The binder covered a surface of a Roadblock/LAMTOR2 domain-containing protein from Micromonospora, made up of a largely nonpolar helical face, neighboring loops bearing polar and charged groups, and part of the proline-rich tail. It was a 90-residue minibinder that met this surface mainly through its third helix, with further contacts from its second helix and its strands. All structures and changes in binding described here were computed, and none was checked by experiment.

Target sequence: MDVDTMVGTELLRLRRRRPEVAGAVLAGTDGLVIGSDLPGTEATHLAALAAAGFGVASRVATTVRRGAFQEALVRTAGGTVVTYPAGRDALLTLIADTTDDLEGLHAEARKVAHRAGSALDARPRAATPDAHAPLAHRPARTTLPRRTTHHTWSRPPIR

Starting binder sequence: MTARDLIRLIERLLRENRIRMRIERTSPDTIRVTLRRFVRGRLYRRVREVDLRALFGGPGVTPEEGEFYLAANDLAQVFNLIRKTERAAQ

Folding the sequences together gives this model.
Amino acid sequence: MDVDTMVGTELLRLRRRRPEVAGAVLAGTDGLVIGSDLPGTEATHLAALAAAGFGVASRVATTVRRGAFQEALVRTAGGTVVTYPAGRDALLTLIADTTDDLEGLHAEARKVAHRAGSALDARPRAATPDAHAPLAHRPARTTLPRRTTHHTWSRPPIR
Amino acid sequence: MTARDLIRLIERLLRENRIRMRIERTSPDTIRVTLRRFVRGRLYRRVREVDLRALFGGPGVTPEEGEFYLAANDLAQVFNLIRKTERAAQ
């Protein structure tokens, strides 16, 4: 079973077991969508936001030293958005229509995240990010990035 | 919070973690983001193509909103590089 089919099956199972789940995105910690039941641009936006939020939230967890990161949760007036770790390099983000009684949701979501994450981790992973020959005895020169020549365009061409 | 706020945070993280970030336009609809980090004498490099249509193209998405999603995507890539290179250095 390929990863795309497995992810779709896991998201469908989650929706069936937890009817309050209105949408789900499985994405890399780098913000790139792996699979989702949301429309493409909505999935992409949520994936980017969730990955950025995970980066901050996981560092908060490390800073306060109260155990491992378990989930990041955003409560709104009408619902809850929750992001869970899925293996080494992925995140499962859910949109739920409830703000209360989340223990059952967490339990089921963690199972789905574990299964999907385990399948992703079992693939031949990219080794360490593109490592090059060590620079002997030279500290890296730190250069502030520039988003210089990327003008703000109104909209990309639509096809 | 604005795209500018996210960019300031990115710049702080790049400085603190000795990460160099380069962004190049590779086609009308794509950019290439290159991140480089030096850890204990080793250079780590990540290259990602980003589809601008995916970030800016939805119904009702303003250019300002698209810039925010792009900055969030960049921030995610920076955190991901930090996490992966720290894991590799252990």
């Amino acid at each position: 079973m390929d990863v795309d089919t497995m992810v779709g099956t896991e998201l469908l199972r989650l929706r069936r077991r937890r009817p309050e789940v209105a949408g789900a995105v499985l994405a890399g910690t780098d913000g790139l969508v792996i699979g989702s039941d949301l429309p493409g641009t909505e999935a992409t936006h949520l994936a980017a936001l969730a990955a950025a939020g995970f980066g901050v939230a996981s560092r908060v967890a490390t800073t306060v030293r109260r155990g491992a990161f378990q989930e990041a949760l955003v409560r709104t007036a009408g619902g809850t958005v929750v992001t869970y770790p899925a293996g080494r390099d992925a995140l499962l983000t859910l949109i739920a229509d409830t703000t209360d009684d989340l223990e059952g949701l967490h339990a089921e979501a963690r199972k789905v995240a574990h299964r999907a994450g385990s399948a992703l981790d079992a693939r031949p992973r990219a080794a360490t990010p593109d490592a090059h020959a060590p620079l002997a005895h030279r500290p890296a020169r730190t250069t502030l990035p520039r988003r210089t020549t990327h003008h703000t365009w109104s909209r990309p061409p639509i096809r | 919070m604005t795209a500018r706020d996210l960019i300031r945070l990115i710049e702080r993280l790049l400085r603190e973690n000795r990460i160099r970030m380069r962004i190049e336009r590779t086609s009308p609809d794509t950019i290439r983001v290159t991140l480089r980090r030096f850890v204990r004498g080793r250079l780590y490099r990540r290259v990602r193509e980003v589809d601008l249509r995916a970030l800016f193209g939805g119904p009702g998405v303003t250019p300002e909103e698209g810039e925010f999603y792009l900055a969030a995507n960049d921030l995610a890539q920076v955190f991901n590089l930090i996490r992966k290179t720290e894991r590799a250095a252990q």

## Trial 1: N80D

With N80D in the binder, predicted binding went up. Like the asparagine, Asp80 in the third helix hydrogen-bonded to target Thr29 and rested against Thr29 and Asp30. It also brought a negative charge close to Asp30, normally a cost, so the contacts did not explain the gain. This variant became the working design.

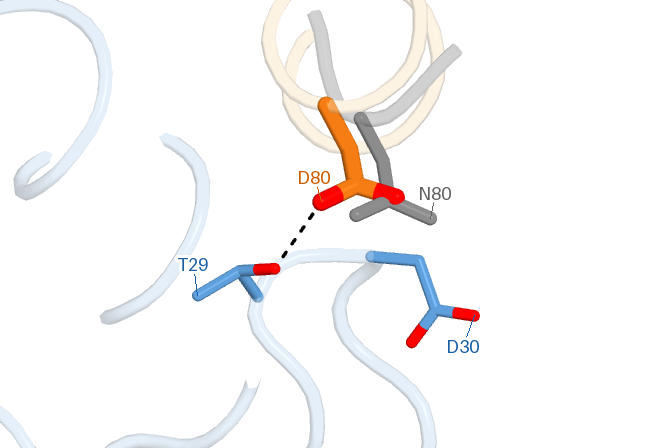
N80D beside target Thr29 and Asp30, with the old side chain gray, the new one orange and target residues blue. Only one of the repeated predictions is pictured each time, with dashes for its possible hydrogen bonds; the discussion ignores those that don't recur across predictions.

## Trial 2: Y69F

Variant Y69F behaved as a weaker binder in the predictions. Either ring at this third-helix position lay against target His45 and Leu49. The pose shifted, but no lost contact revealed why the hydroxyl might matter. Tyr69 stayed.

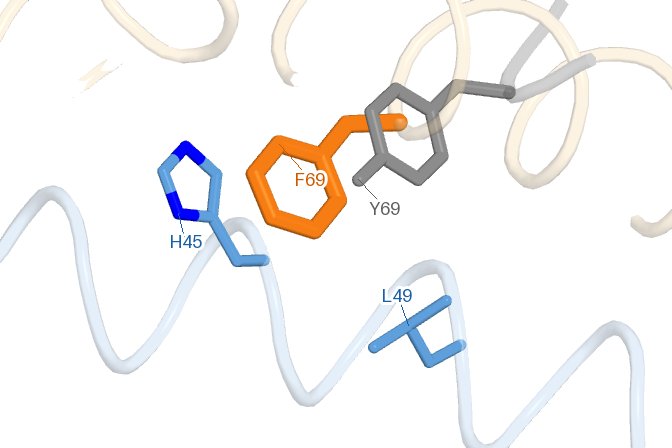
Y69F with target His45 and Leu49.

## Trial 3: F79W

F79W was a predicted setback. Binder Phe79 had covered Gly55, Val56 and Arg59 on the target helix, whereas tryptophan lost Val56. Glycine leaves a shallow space on a helix that can seat a ring, and the larger indole probably fitted it less well. Phe79 was retained.

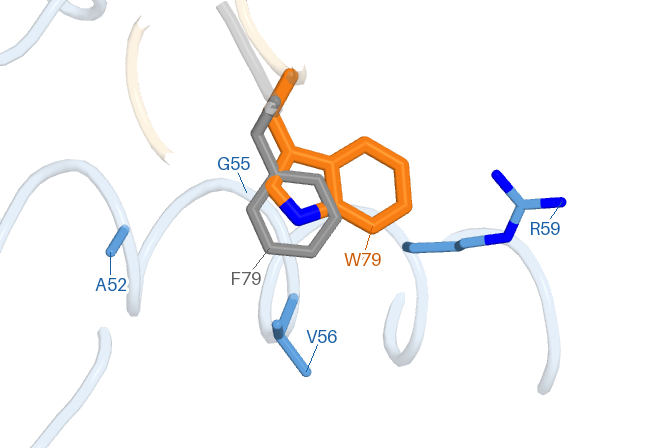
F79W with target Ala52, Gly55, Val56 and Arg59.

## Trial 4: D80K

Relative to the working design, D80K was predicted to disfavor complex formation. Lysine still touched target Asp30 and removed the clash of like charges, but it formed no salt bridge and gave up both hydrogen bonding and packing with target Thr29. A close fit to that loop seemed to count for more than opposite charge, and Asp80 remained.

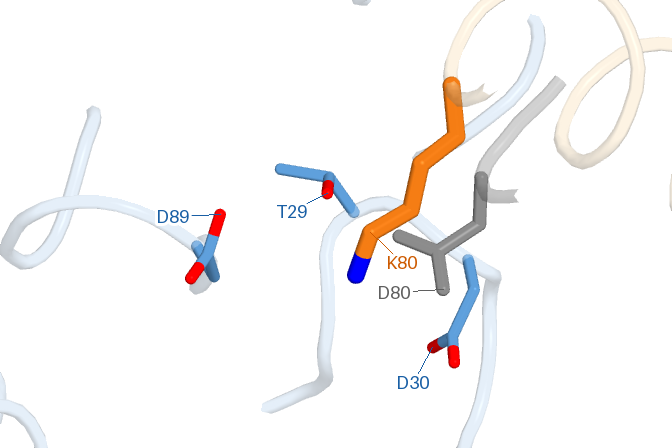
D80K with target Thr29, Asp30 and Asp89.

## Trial 5: L43Y and D74I

The double mutant L43Y/D74I was classed as affinity-enhancing by prediction. In the binder's third strand, Leu43 had only grazed target Ala131 and Ala133, while tyrosine packed against target Leu135. In the third helix, Asp74 had lacked a stable partner, while isoleucine met target Trp153. Both added nonpolar contact with the tail, a plausible source of the gain, though their shares could not be separated. Both entered the working design.

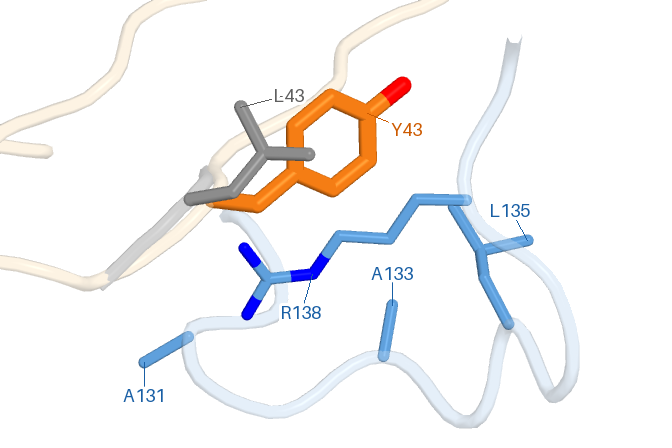
L43Y with target Ala131, Ala133, Leu135 and Arg138.

## Trial 6: M21T and E67S

When M21T and E67S were made together, predicted binding stayed about the same. Met21, in the binder's first strand, had only brushed target Thr148 and Trp153, and threonine made no lasting contact. Neither glutamate nor serine at third-helix position 67 engaged the target steadily. There was apparently little to lose, and neither substitution was kept.

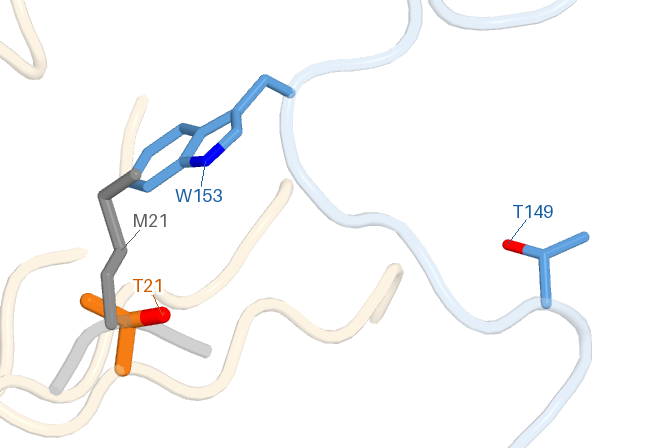
M21T with target Thr149 and Trp153.

## Trial 7: R45E

Variant R45E behaved as an improved binder in the calculations. Arg45, in the third strand, had made only glancing contact with target Pro129, and glutamate was similarly marginal near Pro129 and Asp130. Less positive charge might suit the arginine-rich tail, but the direct contacts offered no explanation. Glu45 was carried forward.

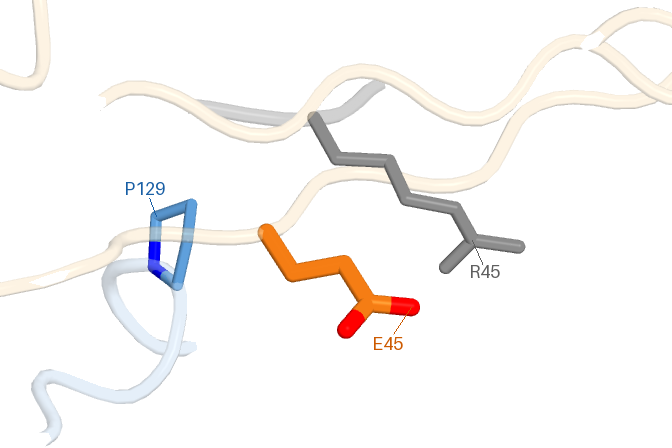
R45E beside target Pro129.

## Trial 8: L55S

L55S was predicted to be a major setback. Leu55, in the binder's second helix, had packed against target Thr44 while its backbone hydrogen-bonded to target His45. Serine preserved the bond but lost the packing, and in the shifted pose binder Arg87 parted from target Arg88 and Asp89. Leucine's nonpolar bulk probably helped seat the binder, and it stayed.

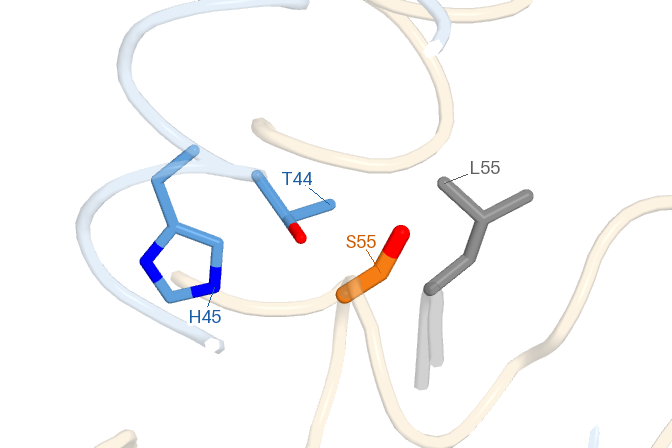
L55S with target Thr44 and His45.

## Trial 9: E67Y

Compared with the working design, E67Y appeared to disfavor the modelled complex. By this stage binder Glu67 lay against target Arg147 and hydrogen-bonded to its backbone. Tyrosine lost these contacts and merely skimmed target Trp153, while the salt bridge from binder Arg83 to target Asp89 also disappeared. The ring apparently gained too little in return and was dropped.

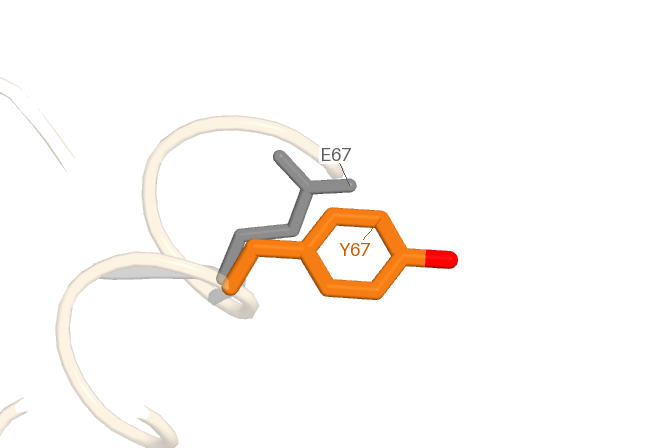
E67Y with the old binder laid onto the new pose, where no target residue is close enough to be drawn.

## Trial 10: D80Q

Mutant D80Q fell into the strongly affinity-reducing class in the predictions. Glutamine kept the hydrogen bond to target Thr29 and the contact with target Asp30, but no longer packed against Thr29. The bond alone was therefore not enough. Since lysine had lost the same packing, the site seemed to need the short reach of aspartate or asparagine. Asp80 was retained.

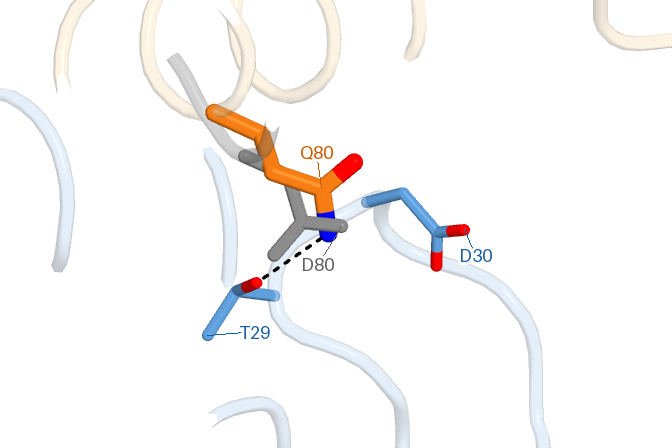
D80Q with target Thr29 and Asp30.

## Trial 11: I23V

With I23V, computed binding went down. Ile23, in the binder's first strand, had rested on target Leu144 and Pro145, whereas valine touched target Trp153 in a shifted pose. The smaller side chain may have offered the tail less nonpolar surface, although this position's partners varied between models. Ile23 stayed.

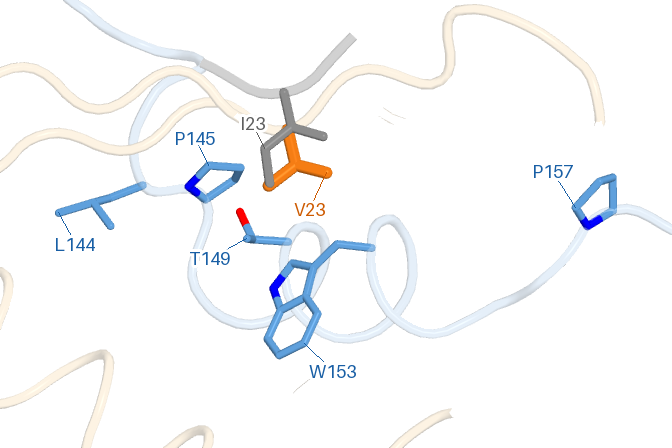
I23V with target Leu144, Pro145, Thr149, Trp153 and Pro157.

## Trial 12: E67L

Variant E67L was predicted to be a compromised binder. Leucine gave up glutamate's contacts with target Arg147 and found no replacement. Serine had been tolerated alongside M21T in an earlier design, so the results suggested a preference for a polar residue here more than a strict need for glutamate. Glu67 remained.

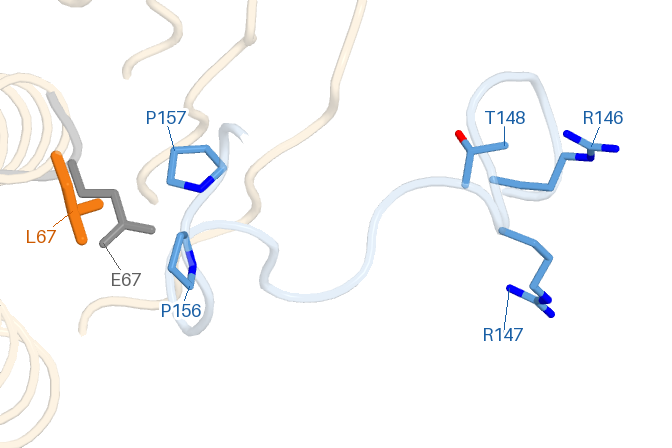
E67L with target Arg146, Arg147, Thr148, Pro156 and Pro157.

## Trial 13: R42A

R42A was a wash in the predictions. Neither arginine nor alanine at this third-strand position held a lasting contact with the target, which probably explained the tolerance. The working design was unchanged.

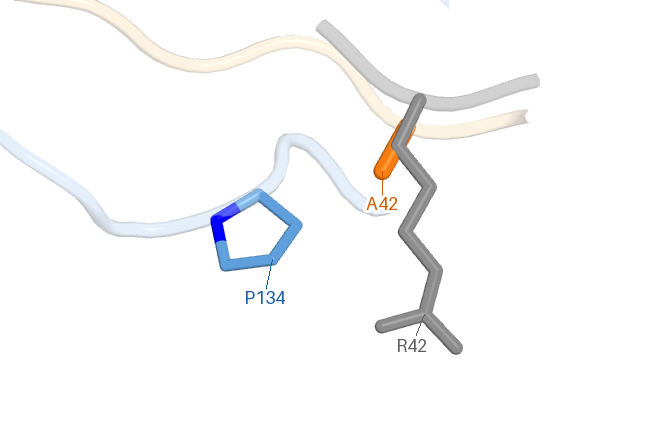
R42A near target Pro134, with the old binder laid onto the new pose.

## Trial 14: R46Q and N73L

Together, R46Q and N73L were predicted to favor complex formation strongly over the working design. In the third helix, Asn73 had only grazed target Asp30, Gly31 and Ala48, whereas leucine settled against target Gly31, Leu32 and Ala48, a nonpolar patch where loop meets helix. In the third strand, Arg46 had brushed target Asp30 and Pro129, and glutamine brushed only Pro129. Leucine's packing was the more visible explanation, but neither substitution was tested alone. Both were adopted.

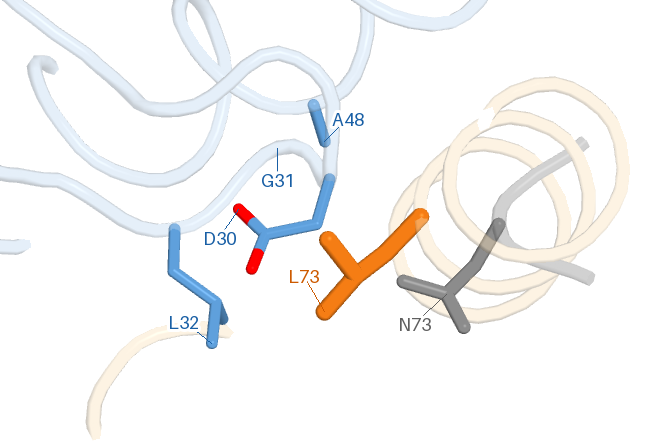
N73L with target Asp30, Gly31, Leu32 and Ala48.

## Trial 15: Y44L and F79L

The double mutant Y44L/F79L was classed as reducing predicted affinity. Binder Tyr44, in the third strand, had packed against target Ala131, while leucine only skimmed target Asp130. At binder position 79, leucine kept target Gly55 but lost Val56, as tryptophan had. Losing either flat ring could have caused the decline, and both aromatic residues stayed.

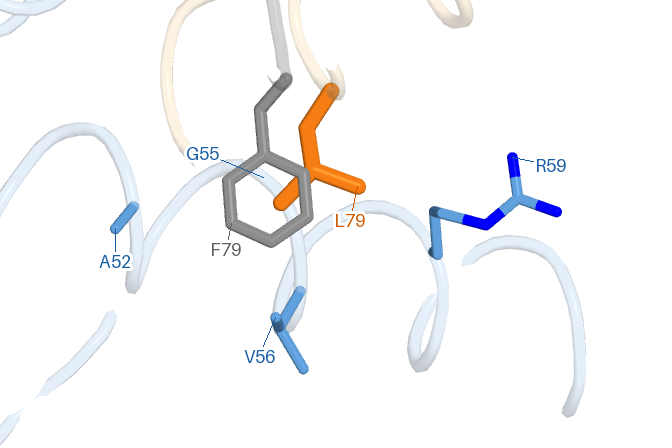
F79L with target Ala52, Gly55, Val56 and Arg59.

## Trial 16: T85S

With T85S, predicted binding held roughly level. Thr85, late in the third helix, had touched target Pro129. Serine, lacking the methyl group, did not, and binder Leu81 and Lys84 also left that proline. This patch seemed to contribute little, and the substitution was not kept.

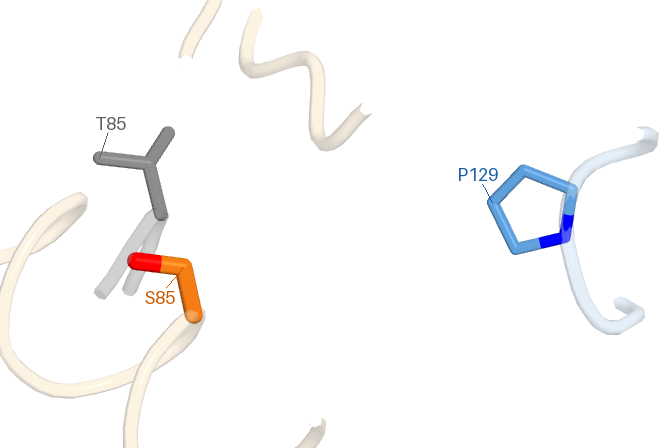
T85S beside target Pro129.

## Trial 17: L81F and T85S

Variant L81F/T85S behaved much like the working design in the calculations. Binder Leu81 and Thr85 had both rested on target Pro129, and neither replacement made a steady contact. The result again suggested that this packing was dispensable, and the pair was set aside.

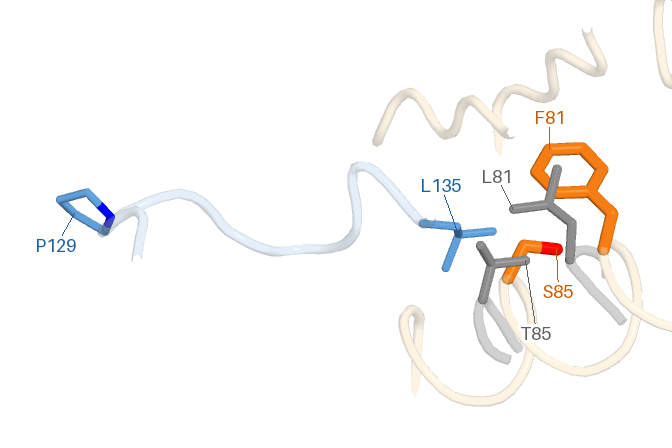
L81F and T85S with target Pro129 and Leu135.

## Trial 18: L81F

L81F alone was also predicted to make little difference. Phenylalanine lost leucine's contact with target Pro129 and gained no other. With each substitution about neutral on its own, the paired result was unlikely to have hidden opposing effects. Leu81 stayed.

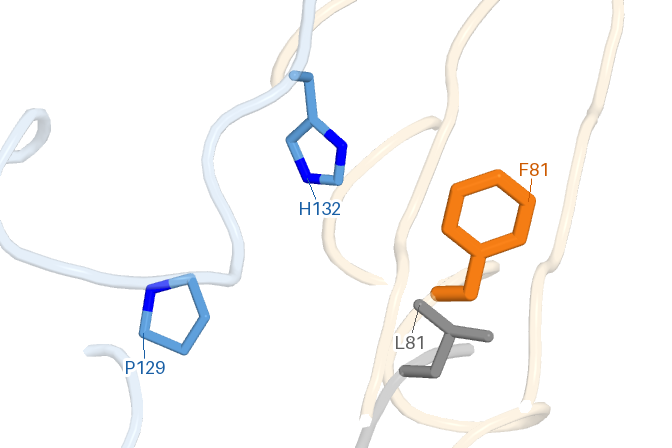
L81F with target Pro129 and His132.

## The final design

The best design came from trial 14 and carried L43Y, R45E, R46Q, N73L, D74I and N80D. It was predicted to bind far better than the starting binder, and its interface was modelled with confidence.

Final binder sequence: MTARDLIRLIERLLRENRIRMRIERTSPDTIRVTLRRFVRGRYYEQVREVDLRALFGGPGVTPEEGEFYLAALILAQVFDLIRKTERAAQ

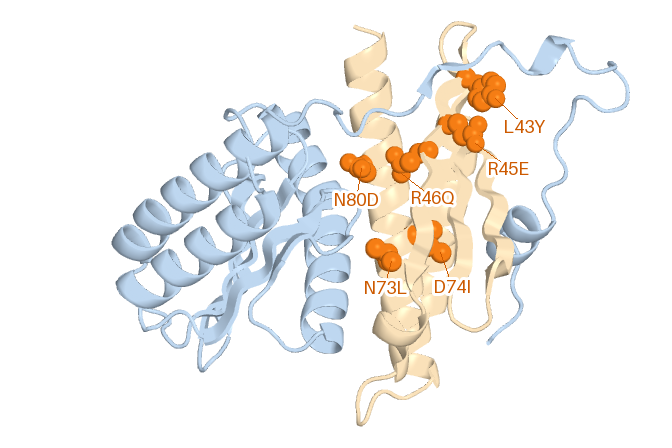
The whole final complex, with the target pale blue, the binder pale orange and side chains that differ from the start shown as orange spheres.

## What this target wants from a binder

The predictions favored well-fitted nonpolar and aromatic side chains along the target helix: binder Leu55 on Thr44, Tyr69 on His45 and Leu49, and Phe79 on Gly55 and Val56. Binder Leu73, gained together with Gln46, extended this surface to target Gly31, Leu32 and Ala48.

At the target loops, they favored a short hydrogen-bonding residue at binder position 80, with aspartate the best of those tried against target Thr29. Binder Arg83 and Arg87 formed salt bridges with target Asp89, though neither was varied.

Along the tail, the favored design paired the backbone of binder Tyr43 and Glu45 with target His132 and Asp130. It also set binder Tyr44 on target Ala131, and binder Ile23 and Ile74 on target Trp153. Binder positions 42, 81 and 85 tolerated the changes tried.

The predictions argued against long side chains at binder position 80, smaller ones at 23 or 55, and large hydrophobic ones at 67. They also disfavored removing the hydroxyl at 69 or enlarging the ring at 79.